Designing a minibinder against the autoproteolytic subunit of DNA polymerase V

The target was the autoproteolytic subunit of bacterial translesion error-prone DNA polymerase V.

Target sequence: MIETSIPAGFPSPADDYTAARLDLNQKFLKNPTACFFARVTGRSMEGAGIFDGDYLLIDRSIEARHNDIVVAVIAGEFTVKRLFRRNGRCALVPENPEFPEIEISPEADDTWIWGVVTSVHRSVRG

Starting binder: GVINIFFIGDIRVEVESENIDGETYLTFRIESPDLPPRTYRVKAKPEELFEEKEKFVKAYLANN

Modelled complex:
């Protein structure tokens, strides 16, 4: 008997996640240990069209580049920001003027880039 | 913030990284169709998320 369930880390076939499930299945097959699915909380990326409740596909095998949207760890917590990395300066930039920019420095060990956001998904049905 | 999410069949699991008293924890919140929500917490760093997720999945499947 061959019964293939959706592997761990993939969304279920619930209506809220149908499009994300199809995209994640293809990425999981390519990079199963490096691909993560996550939900956004808060408003720091609204200027980039990323809102509270949106879903992110994250690939930890990709090296982050200037202007990528990244998931970072800041003081032990996951957050999403835009990466500024040019001419020796490295910072995590919110896309919302209400939120502070955070510099990444070699001396601070509590702030670092965890993975690159490759797509954003939003359910439009209840 | 960002909350990691994965599924085991129709079980939805959310994973948050929290800093409590200077220590980092991964908190797994399990949502089942037919059971009350449950919480499991382990002392672990965010970079250990994949390994802790694999441990959680193995333990969950072993009990079901």
């Amino acid at each position: 008997m061959i019964e293939t369930s959706i592997p761990a880390g993939f969304p279920s076939p619930a209506d809220d996640y149908t499009a994300a499930r199809l995209d994640l299945n293809q990425k999981f097959l390519k990079n199963p240990t490096a691909c993560f699915f996550a939900r956004v909380t808060g408003r720091s990326m609204e200027g980039a069209g990323i809102f509270d409740g949106d879903y992110l596909l994250i690939d930890r095998s990709i090296e982050a580049r200037h202007n990528d949207i990244v998931v970072a760890v800041i003081a032990g917590e996951f957050t999403v920001k835009r990466l500024f990395r040019r001419n020796g300066r490295c910072a995590l930039v919110p896309e919302n003027p209400e939120f502070p920019e955070i510099e990444i420095s070699p001396e601070a060990d509590d702030t670092w880039i965890w993975g690159v956001v490759t797509s954003v998904h939003r359910s439009v049905r209840g | 913030g960002v909350i990691n999410i994965f599924f085991i069949g129709d079980i939805r699991v959310e994973v948050e990284s929290e800093n409590i008293d200077g220590e980092t924890y991964l908190t797994f919140r399990i949502e089942s169709p037919d059971l009350p929500p449950r919480t499991y917490r382990v002392k672990a760093k965010p970079e250990e998320l994949f390994e802790e997720k694999e441990k959680f999945v193995k333990a969950y499947l072993a009990n079901n």

All structures here were predicted, and every binding outcome was calculated from their interfaces rather than measured.

Trial 1. The starting binder received N to S at position 4, I to V at position 5 and K to E at position 53. In its first strand, N4 had grazed target F36, F78, W114 and their neighbours, while I5 had paired backbones with target F37 and rested against F37, R39 and Y55. Binder K53 had no steady contact. Predicted binding was reduced. No reliable bound arrangement emerged, so the cause remained unclear.

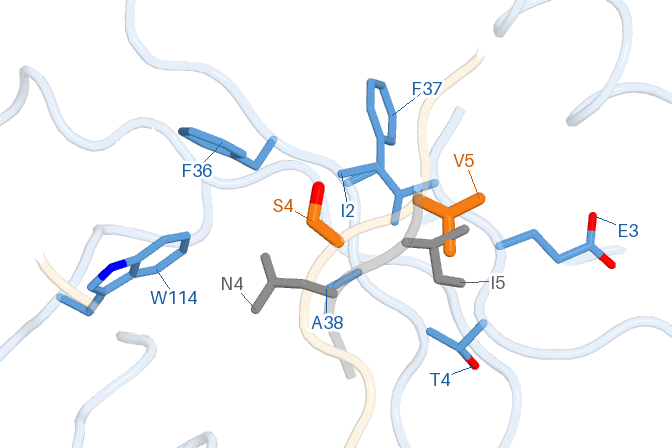
Binder I to V at position 5 and N to S at position 4 (old side chains gray, new orange), with target residues including F36, F37, A38 and W114 in blue. The close-ups each come from a single predicted structure, whose polar contacts are dashed; the text counts only contacts that most of the models share.

Trial 2. The replacements were I to L at position 3, F to L at position 6 and E to D at position 14. Binder I3 had paired backbones with target R39 and touched T41, binder F6 had no steady partner, and binder E14 had formed a salt bridge with R39. The variant came out behind the starting design in the prediction. Its placement was uncertain. Leucine and aspartate suit strands less well than isoleucine and glutamate, which may have contributed.

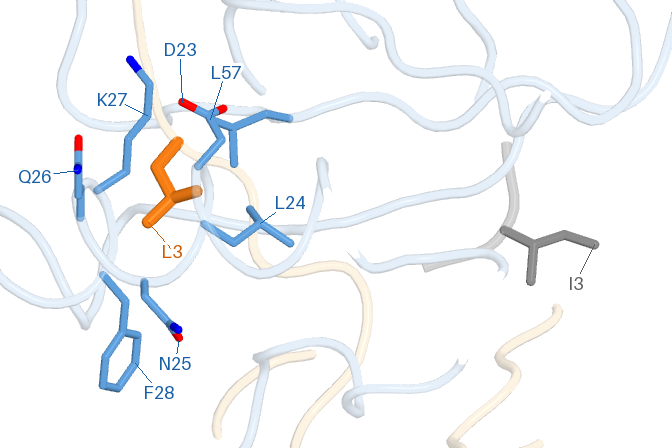
Binder I to L at position 3, overlaid on the earlier pose, with target D23 through F28 and L57.

Trial 3. This trial combined R to L at position 12, N to M at position 19 and L to I at position 49. Binder R12 had hydrogen-bonded to target Y17 near the like-charged R39, binder N19 had brushed target A75, and L49 in the binder's helix had lain against target F36, F78 and W114. The calculation disfavored the combination, and the starting design stayed. Without a dependable model of the complex, no single replacement could be blamed.

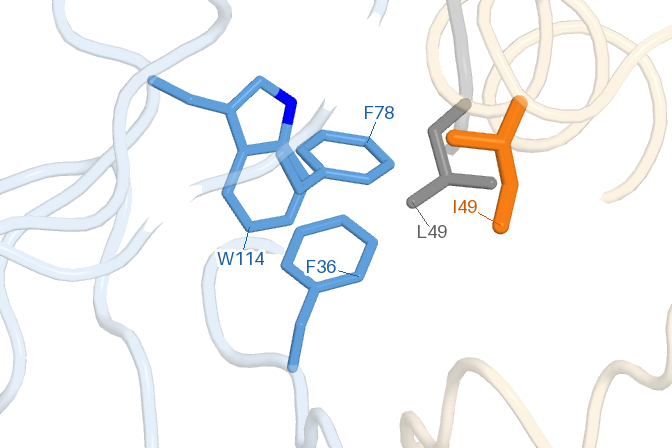
Binder L to I at position 49, with target F36, F78 and W114.

Trial 4. The binder was given I to T at position 3, N to I at position 4 and P to V at position 46. Its I3 had met target R39 and T41, its N4 had only skimmed the aromatic patch around target F78, and its loop residue P46 had touched target V73, G76 and F78. Predicted binding was greatly improved, making this the best design so far. In a shifted pose, binder T3 kept the backbone bond to R39, I4 settled against target F78 and W114, and V46 added target W112. Binder V2 also gained target A38 and V40. A hydrophobic side chain plausibly suited the aromatic patch better than a polar amide, although the three replacements were not tested separately.

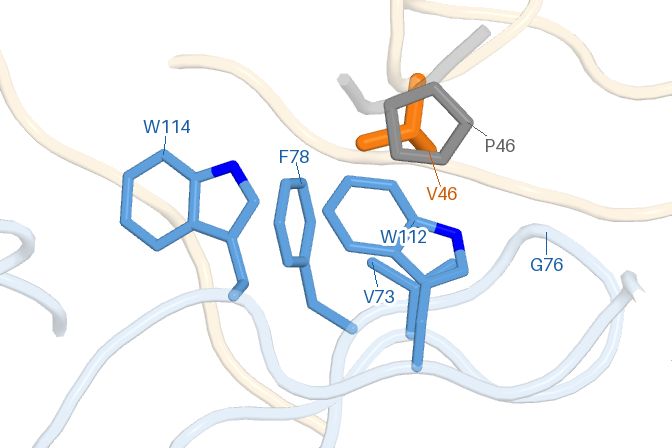
Binder P to V at position 46, with target V73, G76, F78, W112 and W114.

Trial 5. The sole replacement was F to S at position 7, where the binder's ring had leaned on target F37. Predicted binding was essentially unchanged, and the replacement was not kept. The serine made no lasting contact, suggesting that the ring had contributed little.

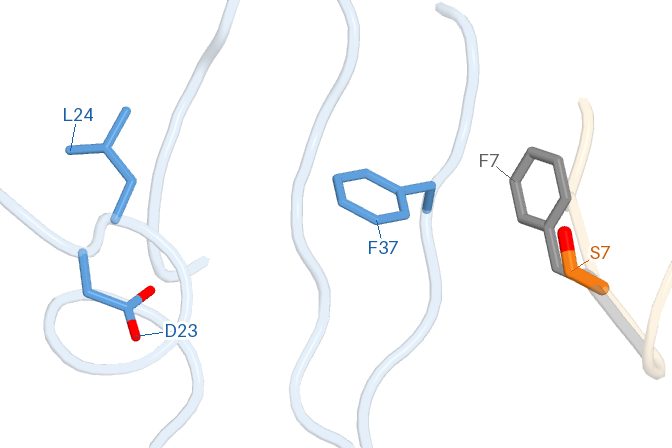
Binder F to S at position 7, with target D23, L24 and F37.

Trial 6. Next came I to A at position 5. The isoleucine had paired backbones with target F37 and packed against F37 and Y55. The calculation strongly disfavored this variant. Alanine retained both interactions with F37 but lost Y55, and the binder shifted. A methyl group was probably too short to span the two rings.

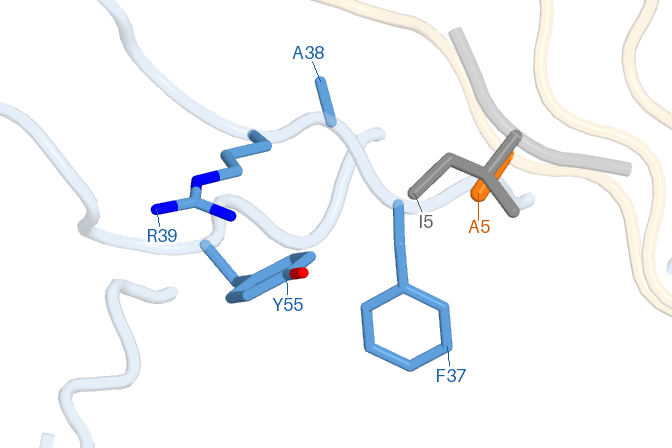
Binder I to A at position 5, with target F37, A38, R39 and Y55.

Trial 7. This trial made one replacement, F to K at position 6, where the phenylalanine had rested on target F36. It came out ahead in the prediction and became the best design so far. Lysine still lay against F36 and added hydrogen bonds to the backbone of target P32, T33 and C35, while binder I4 gained contact with F36. The lysine's long hydrocarbon stem likely preserved the packing while its amine reached exposed carbonyls.

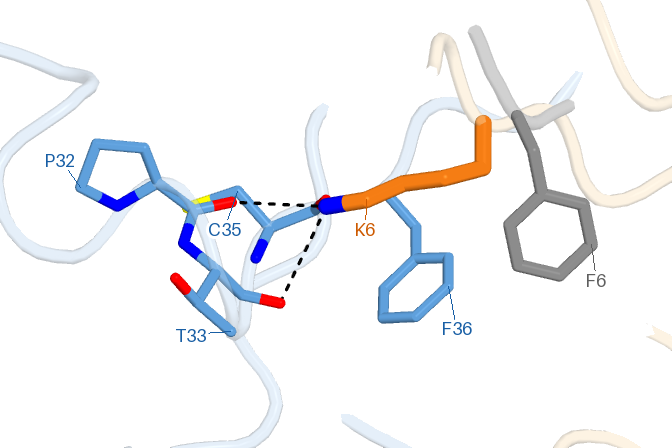
Binder F to K at position 6, with target P32, T33, C35 and F36.

Trial 8. The replacements were K to T at position 6, E to G at position 14 and F to Y at position 50. Binder K6 had made the contacts just described, E14 had grazed target R39, and F50 had touched target F36 and R60. Predicted binding was sharply reduced. Threonine kept F36 but lost the hydrogen bonds, glycine had no steady contact, and tyrosine kept F36 while hydrogen-bonding to R60. The missing lysine bonds and a flexible glycine within a strand could both have been costly.

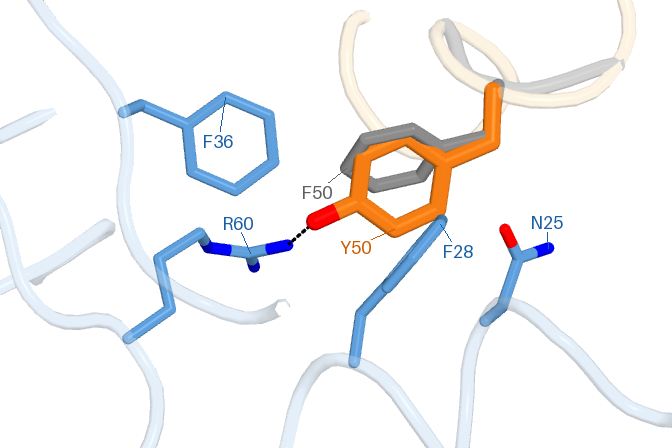
Binder F to Y at position 50, with the old binder overlaid on the new pose and target N25, F28, F36 and R60.

Trial 9. The binder received N to I at position 19, T to H at position 24 and F to D at position 50. Its N19 had held target E77 through packing and a backbone hydrogen bond, its T24 had touched target G76, and its F50 had met target F36 and R60. The variant came out behind in the prediction. Isoleucine contacted target A75 and G76 instead, histidine scarcely reached G76, and aspartate formed a salt bridge with R60. That charge pair apparently could not offset the contacts given up.

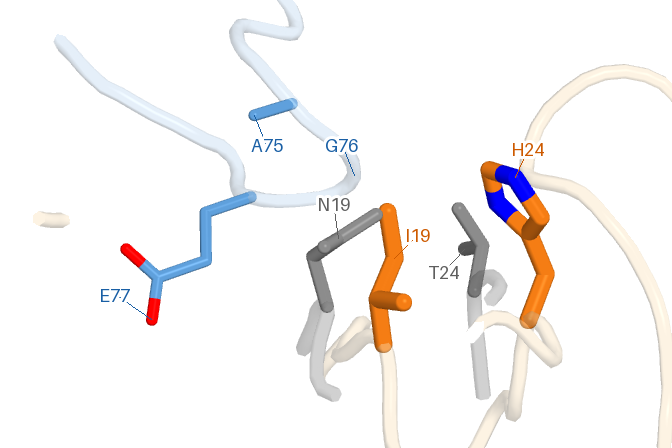
Binder N to I at position 19 and T to H at position 24, with target A75, G76 and E77.

Trial 10. This trial combined I to L at position 4, K to F at position 6 and V to P at position 46. Binder I4 had touched target F36, F78 and W114, K6 had bonded to the target backbone beside F36, and V46 had touched target V73, F78 and W112. Predicted binding was about the same, so the trial 7 design stayed. Leucine kept F78 and W114, phenylalanine kept only F36, and proline traded W112 for target G76. Binder V2 gained a backbone bond to F78, perhaps compensating. Because this variant differed from the start only at positions 3 and 4, those two likely supplied much of the gain in trial 4.

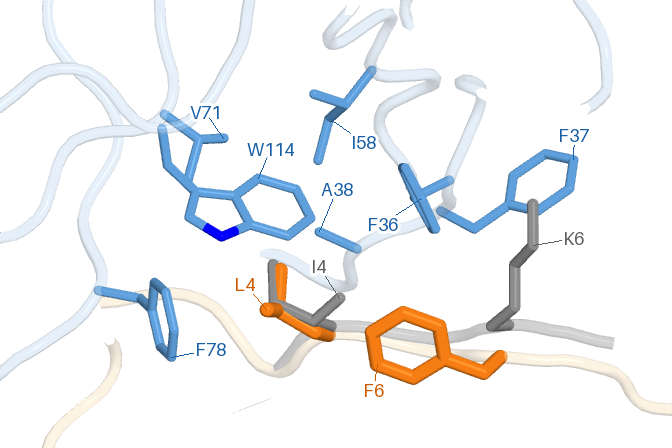
Binder I to L at position 4 and K to F at position 6, with target residues including F36, F37, F78 and W114.

Trial 11. The replacements were F to L at position 7, E to W at position 47 and L to M at position 49. The old residues had contacted target F37, W112 and F78, respectively. The set was heavily disfavored by the calculation. The binder could not be placed with confidence, leaving no contacts to explain the loss.

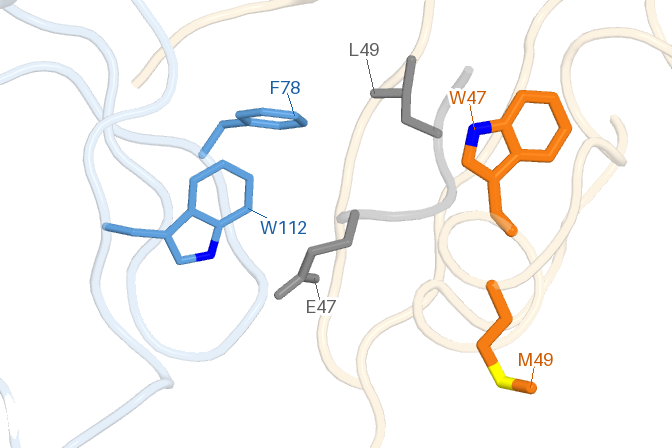
Binder E to W at position 47 and L to M at position 49, overlaid on the earlier pose, with target F78 and W112.

Trial 12. The single replacement was V to W at position 2, where valine had nestled among target A38, V40, F78 and V80. Predicted binding was reduced. Tryptophan lay against target E77 and F78 instead. Binder G1 lost its backbone bond to target T41, and binder I4 and I5 lost packing with target W114 and F37, respectively. The indole was probably too bulky for the site and disturbed the strand.

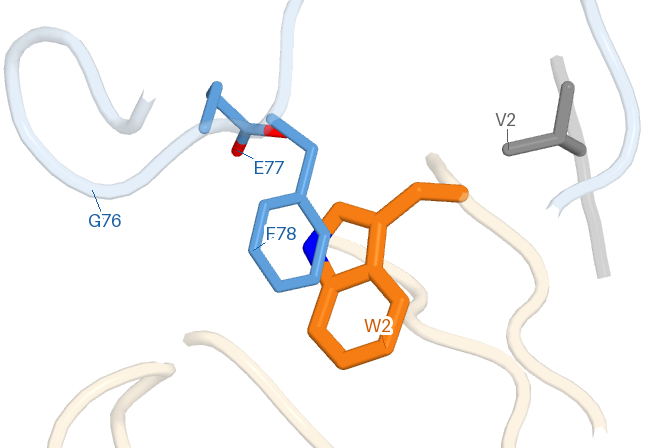
Binder V to W at position 2, with the old binder overlaid on the new pose and target G76, E77 and F78.

Trial 13. The binder was given I to F at position 5, N to R at position 19 and F to Y at position 50. Its I5 had engaged target F37 and Y55, its N19 target E77, and its F50 target F36 and R60. The variant fell far behind in the prediction. Phenylalanine added target A38 and tyrosine kept both partners, but arginine lost E77 and only brushed target A75 and G76. Binder T24 also lost G76. A looser hold on that target loop was one possible cause, though it was not isolated.

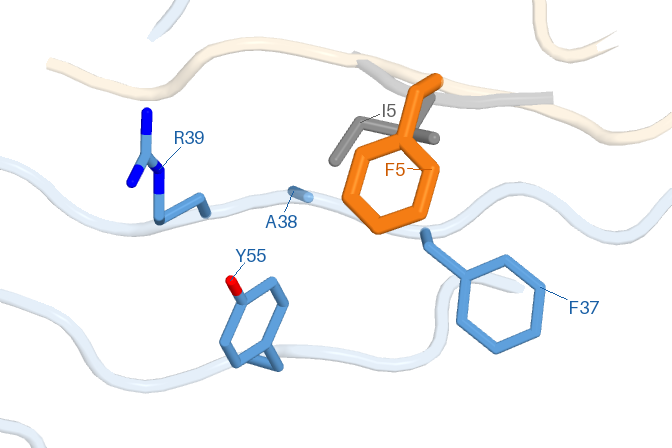
Binder I to F at position 5, with target F37, A38, R39 and Y55.

Trial 14. This trial combined N to F at position 19, L to P at position 49 and F to M at position 50. Binder N19 had held target E77, L49 had touched target F78, and F50 had met target F36 and R60. Predicted binding was greatly reduced. No trustworthy pose was found. Proline may have distorted the binder's helix, but the other replacements could also have mattered.

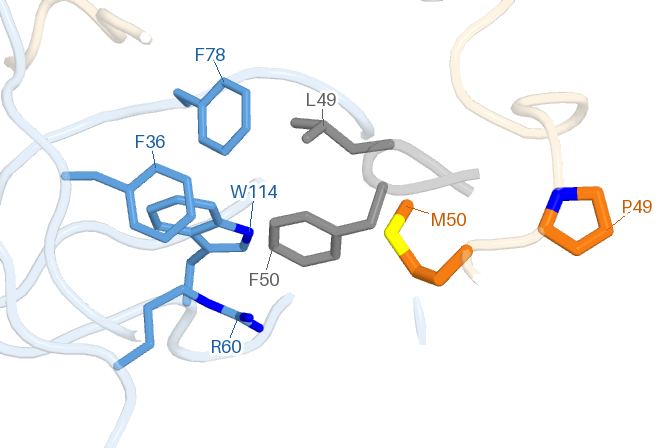
Binder F to M at position 50 and L to P at position 49, overlaid on the earlier pose, with target F36, R60, F78 and W114.

Trial 15. The replacement was I to W at position 5, where isoleucine had spanned target F37 and Y55. It was disfavored by the calculation. Tryptophan kept those contacts and the backbone bond and added target A38 and R39, but binder V2 lost A38 and binder F7 lost F37. The larger ring seemed to gain contacts at its neighbours' expense.

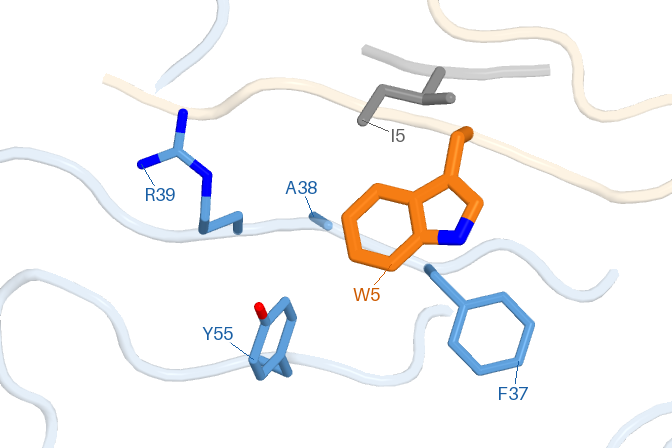
Binder I to W at position 5, with target F37, A38, R39 and Y55.

Trial 16. The best design so far, still that of trial 7, received G to S at position 1, S to A at position 17 and E to R at position 47. Binder G1 had paired backbones with target T41, S17 had bonded to the backbone of target G76 and touched F78, and E47 had rested on target W112. Predicted binding was improved, and all three were kept. Serine retained the T41 bond, alanine kept only F78, and arginine stayed on W112 while forming a salt bridge with target D109 and a hydrogen bond to its backbone. Binder V2 gained a backbone bond to F78. Reversing the charge near D109 was a plausible but unisolated reason.

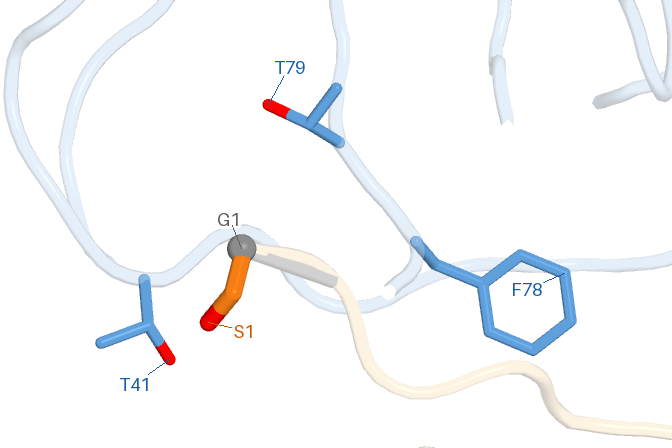
Binder G to S at position 1, with target T41, F78 and T79.

The overall best design carried the replacements of trials 4, 7 and 16. It came out far ahead of the start in the prediction, with a confidently modelled interface.

Final binder: SVTIIKFIGDIRVEVEAENIDGETYLTFRIESPDLPPRTYRVKAKVRELFEEKEKFVKAYLANN

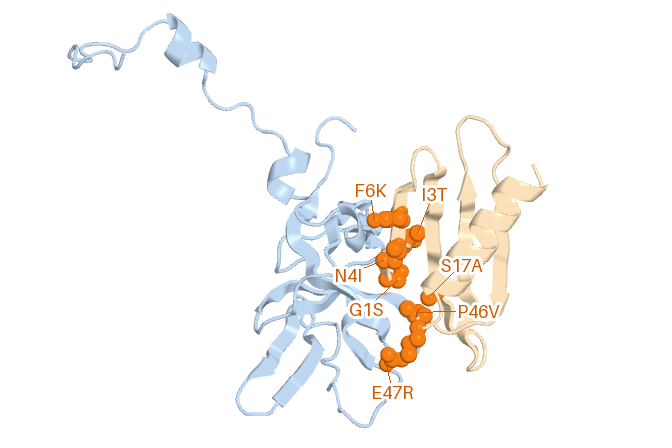
The whole final complex, with the target pale blue, the binder pale orange and side chains that differ from the start as orange spheres.

For this target, the predictions favored a binder strand whose positions 1, 3 and 5 paired with the backbone of target T41, R39 and F37. Along it, they favored a compact valine at position 2, isoleucine or leucine at position 4 (tried only alongside threonine at 3) against target F78 and W114, and isoleucine at position 5 across target F37 and Y55. Lysine at position 6 helped, though another combination matched it, and the ring at position 7 was dispensable.

Beyond that strand, the evidence came only from combined replacements. The favored design had asparagine at position 19 beside target E77, arginine at 47 beside target D109 and W112, and leucine at 49 and phenylalanine at 50 against target F78 and F36. The predictions argued against tryptophan at position 2 or 5 and alanine at 5, and, less certainly, against glycine in the second strand or proline in the helix.